# A helical minibinder for an archaeal ArsR family transcriptional regulator

This site on an archaeal ArsR family transcriptional regulator posed a problem of mixed chemistry. Its helices presented leucine, isoleucine and methionine among lysines and glutamates, so a binder had to cover greasy surface without stranding charges away from water.

Target sequence: MDPQVEELSNILNQLGLPKNVAKTLAYLRYHEDSLAVDIEFNAGLRQPEVSVAIQYLISKDWIKKKNIKKEGKGRPVRIYRLSKPFQEIIKDIEEEKKDSISKMEMLMENLKKFY

Starting binder, 69 residues in two helices: HELTPEERERRRQELARVARELIRYAEEQARIFLALYRAVGEETAKAITEEFRRAAETLKEILAEIEAQ

Co-folded model of the target and the binder:
Amino acid sequence: MDPQVEELSNILNQLGLPKNVAKTLAYLRYHEDSLAVDIEFNAGLRQPEVSVAIQYLISKDWIKKKNIKKEGKGRPVRIYRLSKPFQEIIKDIEEEKKDSISKMEMLMENLKKFY
Amino acid sequence: HELTPEERERRRQELARVARELIRYAEEQARIFLALYRAVGEETAKAITEEFRRAAETLKEILAEIEAQ
């Protein structure tokens, strides 16, 4: 796995994303318009792990799917890409952490008042 | 109804334990967001790092007040 993808995946996992989700999102950060098999191979994930990760990321509106048809041939192929700039996805994660900070500070302020 | 001295001490120790856990969490989050900033250069990750550091400092002040009793 590309060292940049591996590094970002580890950071995303430490931020709370499941390992398969972190690997898939990190891969797509660096590889626009990927097939599921590209993610499986390059992120070192089995097909069910990628399927679950894709469902999670779509539900968060962090990635989207697109069907494309190659000229003159075959069934459409499904590709995946980021729904919005990666920086905006990071902001979503940060928003969730900010709520945690505020709640933590409120709890301690309230507990301090009772002793 | 007022707490006995023993009840007050147990409550103080419990609050201190919770405060220490929250400090550890805040400092760990700061480390993770700093790593994110270094990896992808996203400025709001740097801002969040500072917010977690400030939260840790606030909690340390509260812990000091709890333990001063």

All structures and effects on binding here are a prediction model's presumably sensible guesses, and none was measured. Each step applied script-chosen changes to the parent sequence, the best design up to then, and they were carried forward only where stated.

## The central and outer contacts

Step 1 combined A19->I, F33->V and E42->Y. A19 had touched target M108, F33 target L15, E94 and K97, and E42 target Q87 and I90. The set was a large predicted loss for binding. No reliable complex emerged, possibly because isoleucine crowded the space around alanine or valine left the ring's place empty.

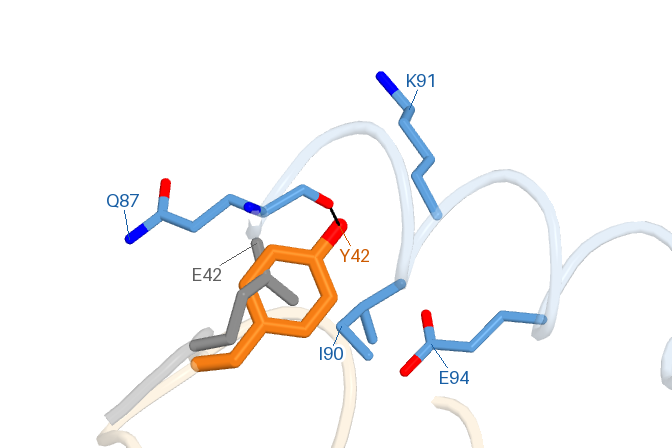
E42->Y near target Q87, I90, K91 and E94, with the old side chain gray, the new one orange and target residues blue. In every panel, a dashed line is a polar contact in that particular model; the text goes by what most predictions agree on, which may be fewer bonds.

Step 2 made A19->R, I62->N and E65->L. A19 and I62 had rested on target M108, while I62 and E65 met target K112, the glutamate through a salt bridge. Bearing these changes, the binder was predicted to bind far less strongly. Its placement became uncertain, and polar groups beside the methionine were a plausible cause.

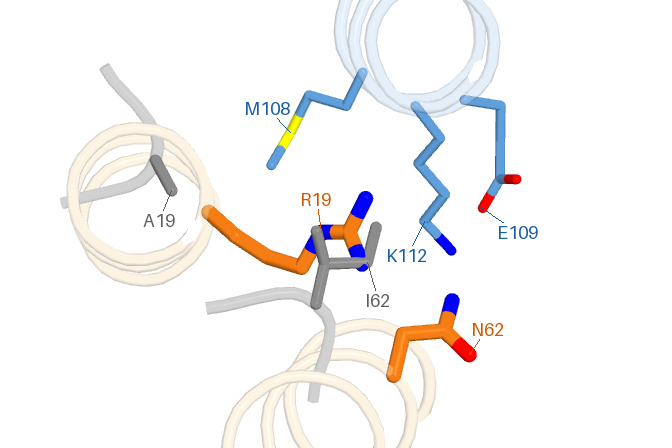
A19->R and I62->N near target M108, E109 and K112.

Step 3 introduced L15->D, Y25->F and T44->S. Binder L15 had contacted target L111 and Y115, Y25 lay on target M104, and T44 hydrogen-bonded to target E94. Predicted binding improved over the parent sequence, and all three changes were kept. D15 retained its neighbors and added a hydrogen bond to target Y115, which may explain the gain. F25 lay against target S100, and S44 preserved threonine's bond.

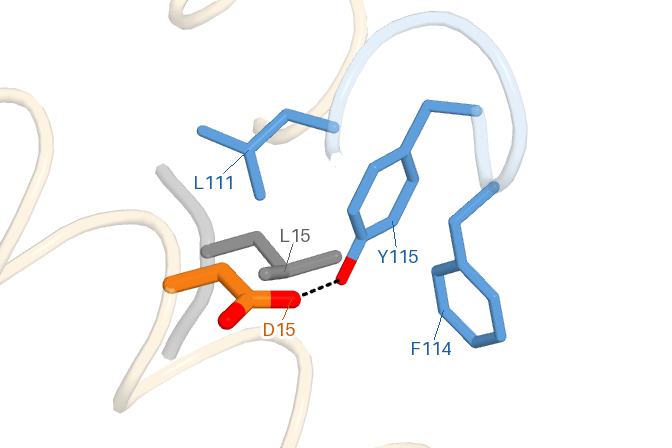
L15->D near target L111, F114 and Y115.

Step 4 tried F25->Y, I48->L and E65->R. F25 had touched target S100, I48 had covered target E94 and I101, and E65 had grazed target Y115. Relative to the parent sequence, the set strengthened the modelled association and was carried forward. The restored Y25 hydrogen-bonded to target S100, L48 stayed on target E94, R65 leaned on target Y115, and V40 reached target F86. Any of these could have helped.

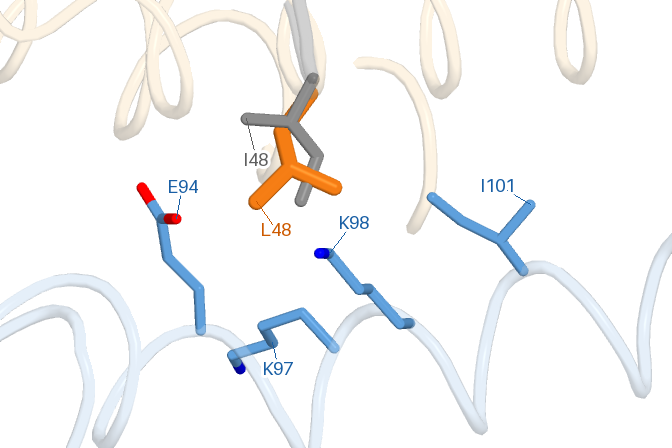
I48->L near target E94, K97, K98 and I101.

## Around the target's methionines

Step 5 brought R12->W, A26->E and I32->L. R12 and A26 had only brushed target Y115 and M104, respectively, while I32 sat on target Q14 and L15. The variant was expected to bind much worse. L32 kept those partners and W12 met target Y115, but E26 pressed on target M104, which binder F52 no longer covered. A carboxylate against methionine may have been costly.

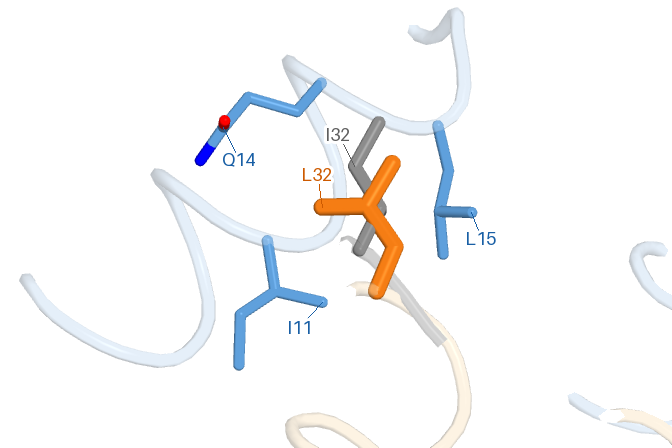
I32->L near target I11, Q14 and L15.

Step 6 made R8->L, L22->D and F33->S. R8 had lacked a regular partner, L22 had covered target M104 and L107, and F33 target L15 and K97. Once these were introduced, the design became a far weaker binder in the model. It found no dependable position, probably because two hydrophobic contact residues had turned polar.

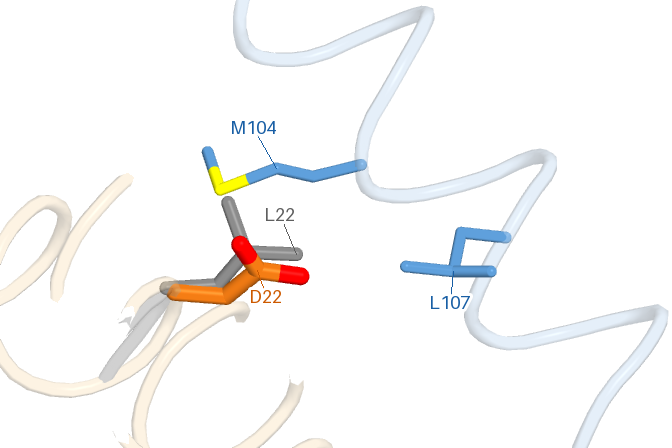
L22->D overlaid on the parent's pose, near target M104 and L107.

Step 7 combined R11->M, L48->H and L59->Y, at positions touching target F114, E94 and M108, respectively. This was a large computed loss for binding. M11 only skimmed target Y115, H48 stayed on target E94, and Y59 spread onto target M104. The backbone of A45 lost its hydrogen bond to target E94, suggesting that the new rings displaced the binder's second helix.

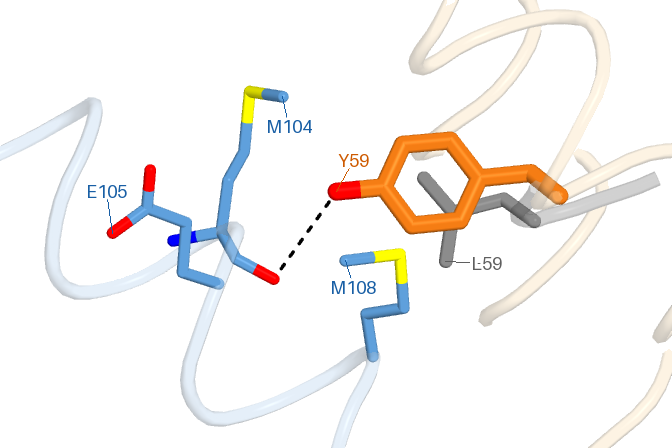
L59->Y near target M104, E105 and M108.

## The binder's turn and flanking helices

Step 8 introduced L36->Y, T58->W and Q69->M. L36 had lain against target I11 and I90, T58 against target M108, and Q69 against target Y115. With these changes, the binder was predicted to hold far less strongly. Those contacts survived and W58 added target E109 and K112, but binder R11, Y25 and A35 lost interactions. The bulkier residues may have pushed the first helix aside.

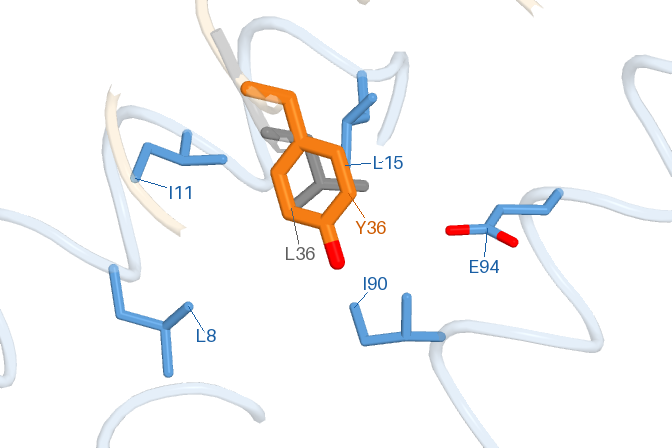
L36->Y near target L8, I11, L15, I90 and E94.

Step 9 tried F33->V, S44->M and L59->M. F33 had touched target L15 and K97, S44 had hydrogen-bonded to target E94, and L59 had met target M108. Computed binding deteriorated versus the parent sequence. M44 reached target K98 and M59 target L111, but the serine's bond was gone and V33 made no lasting contact, which likely outweighed the added packing.

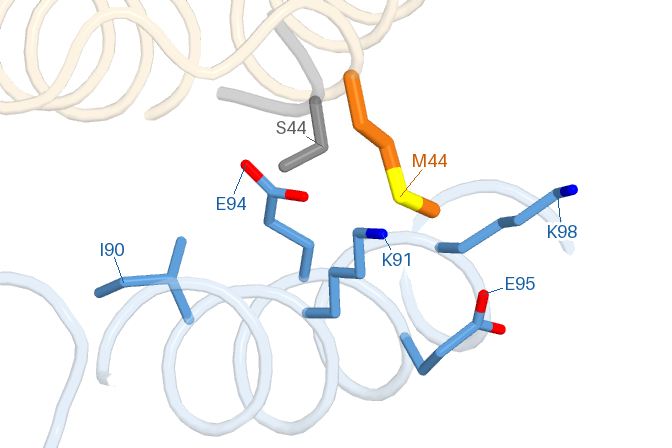
S44->M near target I90, K91, E94, E95 and K98.

Step 10 made R12->K, L22->I and E51->R. R12 had grazed target Y115, L22 had covered target M104 and L107, and E51 target I101. The set left the predicted association essentially unaltered. K12 and I22 behaved like their predecessors, and R51 formed a salt bridge with target E105. Contacts lost by binder R11 and I62 perhaps offset it.

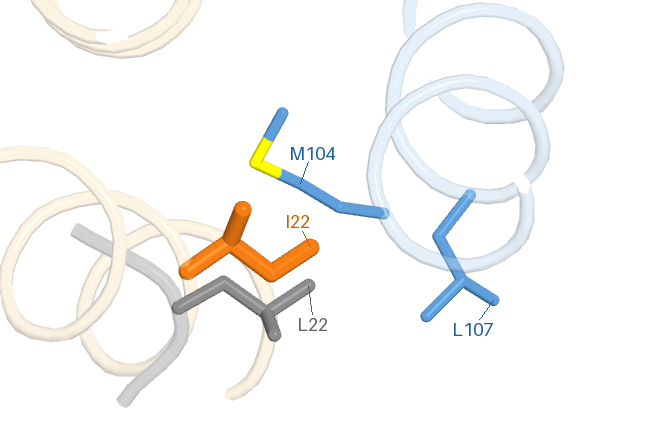
L22->I near target M104 and L107.

Step 11 brought F33->I, E42->R and I66->A. F33 had rested on target L15 and K97, E42 on target Q87, and I66 on target Y115. The variant was expected to bind much worse. R42 gained a salt bridge to target E94 and a hydrogen bond to the backbone of target Q87, and A66 kept its partner. However, I33 scarcely reached target L15, suggesting that new polar bonds could not replace the ring.

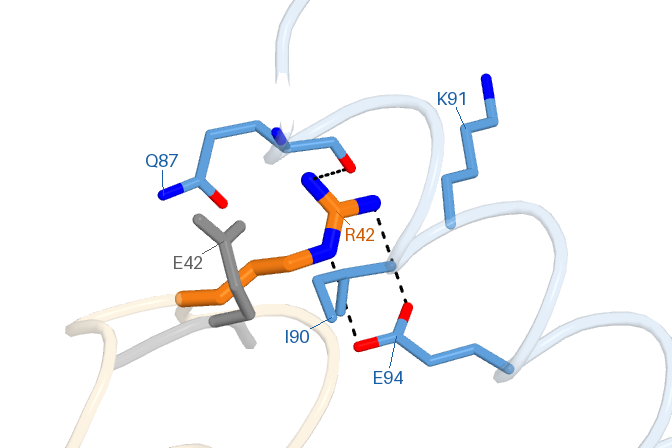
E42->R near target Q87, I90, K91 and E94.

Step 12 combined A35->L, L36->V and L48->F. A35 had touched target I11, L36 target I11 and I90, and L48 target E94. The design became neither appreciably tighter nor weaker in the model. L35 stayed on target I11, V36 traded target I90 for target L15, and F48 added target K98 and I101. This region apparently tolerated some redistribution of hydrophobic bulk.

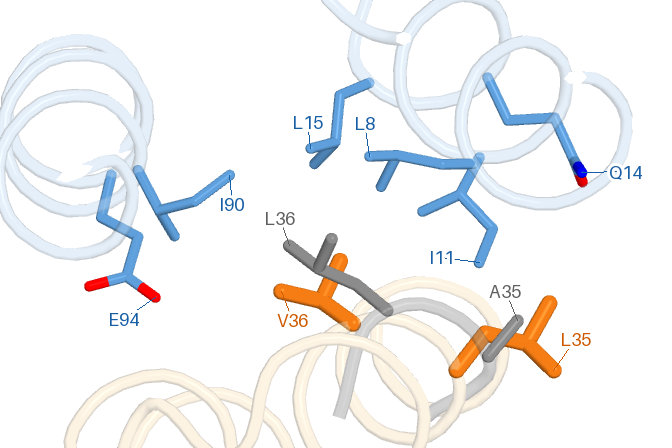
L36->V and A35->L near target L8, I11, Q14, L15 and I90.

## The patch around target L15 and K97

Step 13 introduced R11->M, F33->D and E42->D. R11 had contacted target F114, F33 target L15 and K97, and E42 target Q87. The set was a large predicted loss for binding. No trustworthy arrangement was found. Aspartate at 33 would presumably remove packing and bring a like charge near target E94.

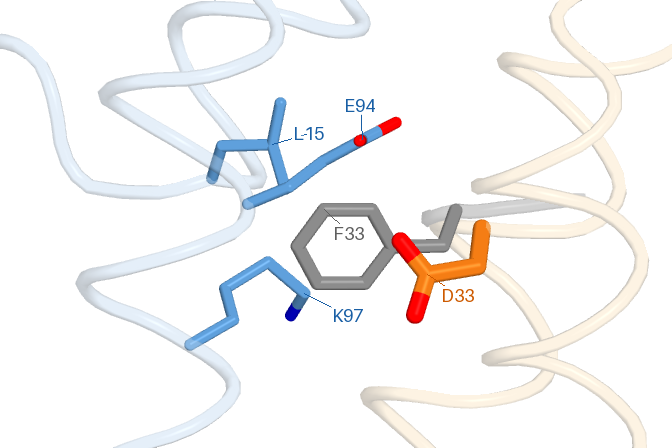
F33->D near target L15, E94 and K97.

Step 14 tried R8->M, I32->K and L48->K. R8 had made no consistent contact, I32 had sat on target Q14 and L15, and L48 on target E94. So changed, the binder was modelled as binding far less strongly. It could not be placed reliably, perhaps because lysines replaced hydrophobic packing near the target's own K97 and K98.

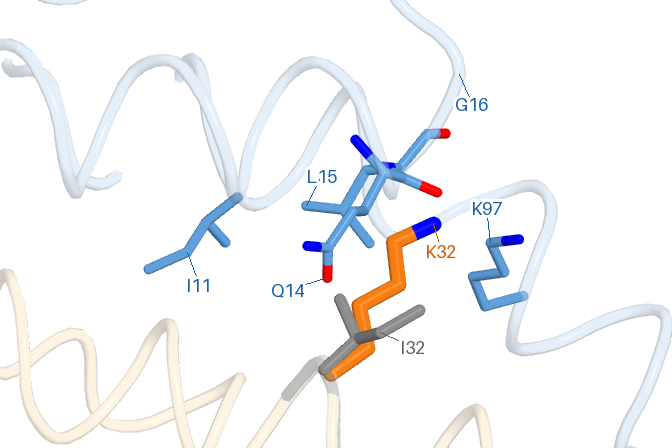
I32->K overlaid on the parent's pose, near target I11, Q14, L15 and K97.

Step 15 made F33->Y, E42->S and A55->D. F33 had covered target L15 and K97, E42 had met target Q87, and A55 had brushed target M104 and M108. Predicted binding deteriorated sharply versus the parent sequence. No dependable contacts were available to explain it, though burying either the tyrosine hydroxyl or the aspartate could have been responsible.

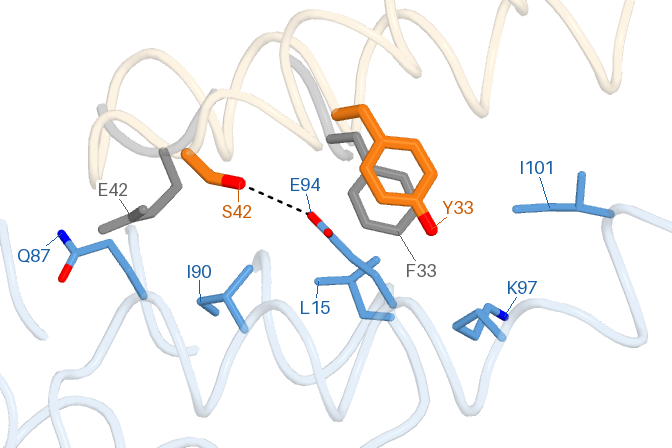
F33->Y and E42->S near target L15, Q87, I90, E94 and K97.

## Along the target's C-terminal helix

Step 16 combined V18->L, E42->A and E51->K. V18 had just reached target L107, E42 had touched target Q87, and E51 target I101. The set strengthened the computed association and entered the parent sequence. L18 settled on target L107 and L111, K51 formed a salt bridge with target E105, and A42 made only glancing contact. Since R51 had formed the same bridge without a net gain, the fuller packing of leucine may have mattered.

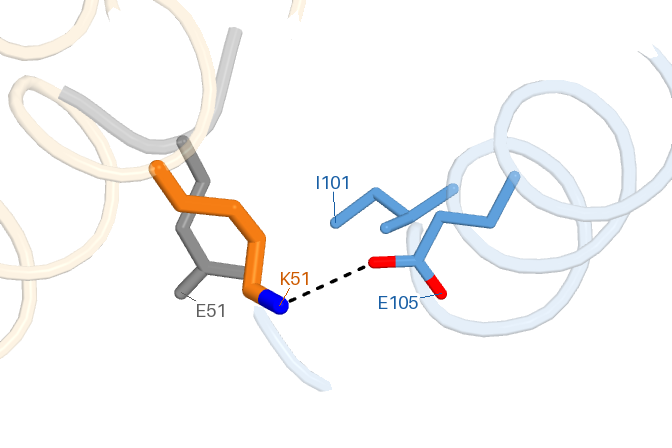
E51->K near target I101 and E105.

Step 17 brought D15->I, L36->F and S44->T. D15 and S44 had hydrogen-bonded to target Y115 and E94, respectively, and L36 had touched target I11 and I90. The variant was expected to bind much worse. T44 kept its bond, while I15 lay on target L111 and F114 without one. F36 added target L12 and L15, but binder Q29 lost its hydrogen bond to target K97. Missing bonds and aromatic crowding were both plausible causes.

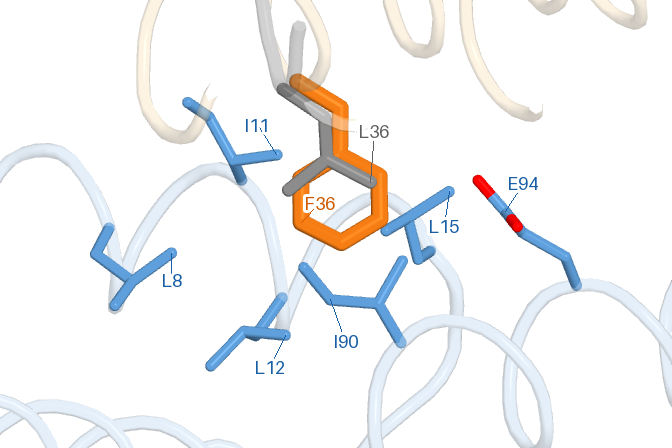
L36->F near target L8, I11, L12, L15 and I90.

## The whole interface

The best design came from step 16 and was predicted to bind far better than the start. It carried L15->D, V18->L, E42->A, T44->S, I48->L, E51->K and E65->R.

Final sequence: HELTPEERERRRQEDARLARELIRYAEEQARIFLALYRAVGAESAKALTEKFRRAAETLKEILARIEAQ

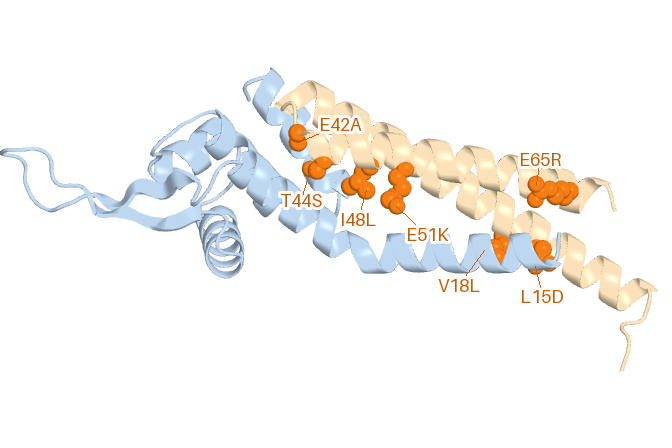
The final complex, with the target pale blue, the binder pale orange and side chains that differ from the start as orange spheres.

Because changes came in groups, preferences at single positions remain inferences. The predictions favored a hydrophobic binder face, with I32, F33 and L36 over target I11, L15 and I90, and L18, L22, F52 and L59 along the target's strip from I101 to L111. Binder position 48 suited leucine and appeared to tolerate phenylalanine.

Around that face they favored matched polar groups: D15 for target Y115, Y25 for target S100, Q29 for target K97, S44 for target E94 and K51 for target E105. They disfavored every set that replaced binder F33 or I32, enlarged A19, put an aromatic ring at 36, or placed a charge at 22, 26, 48 or 55.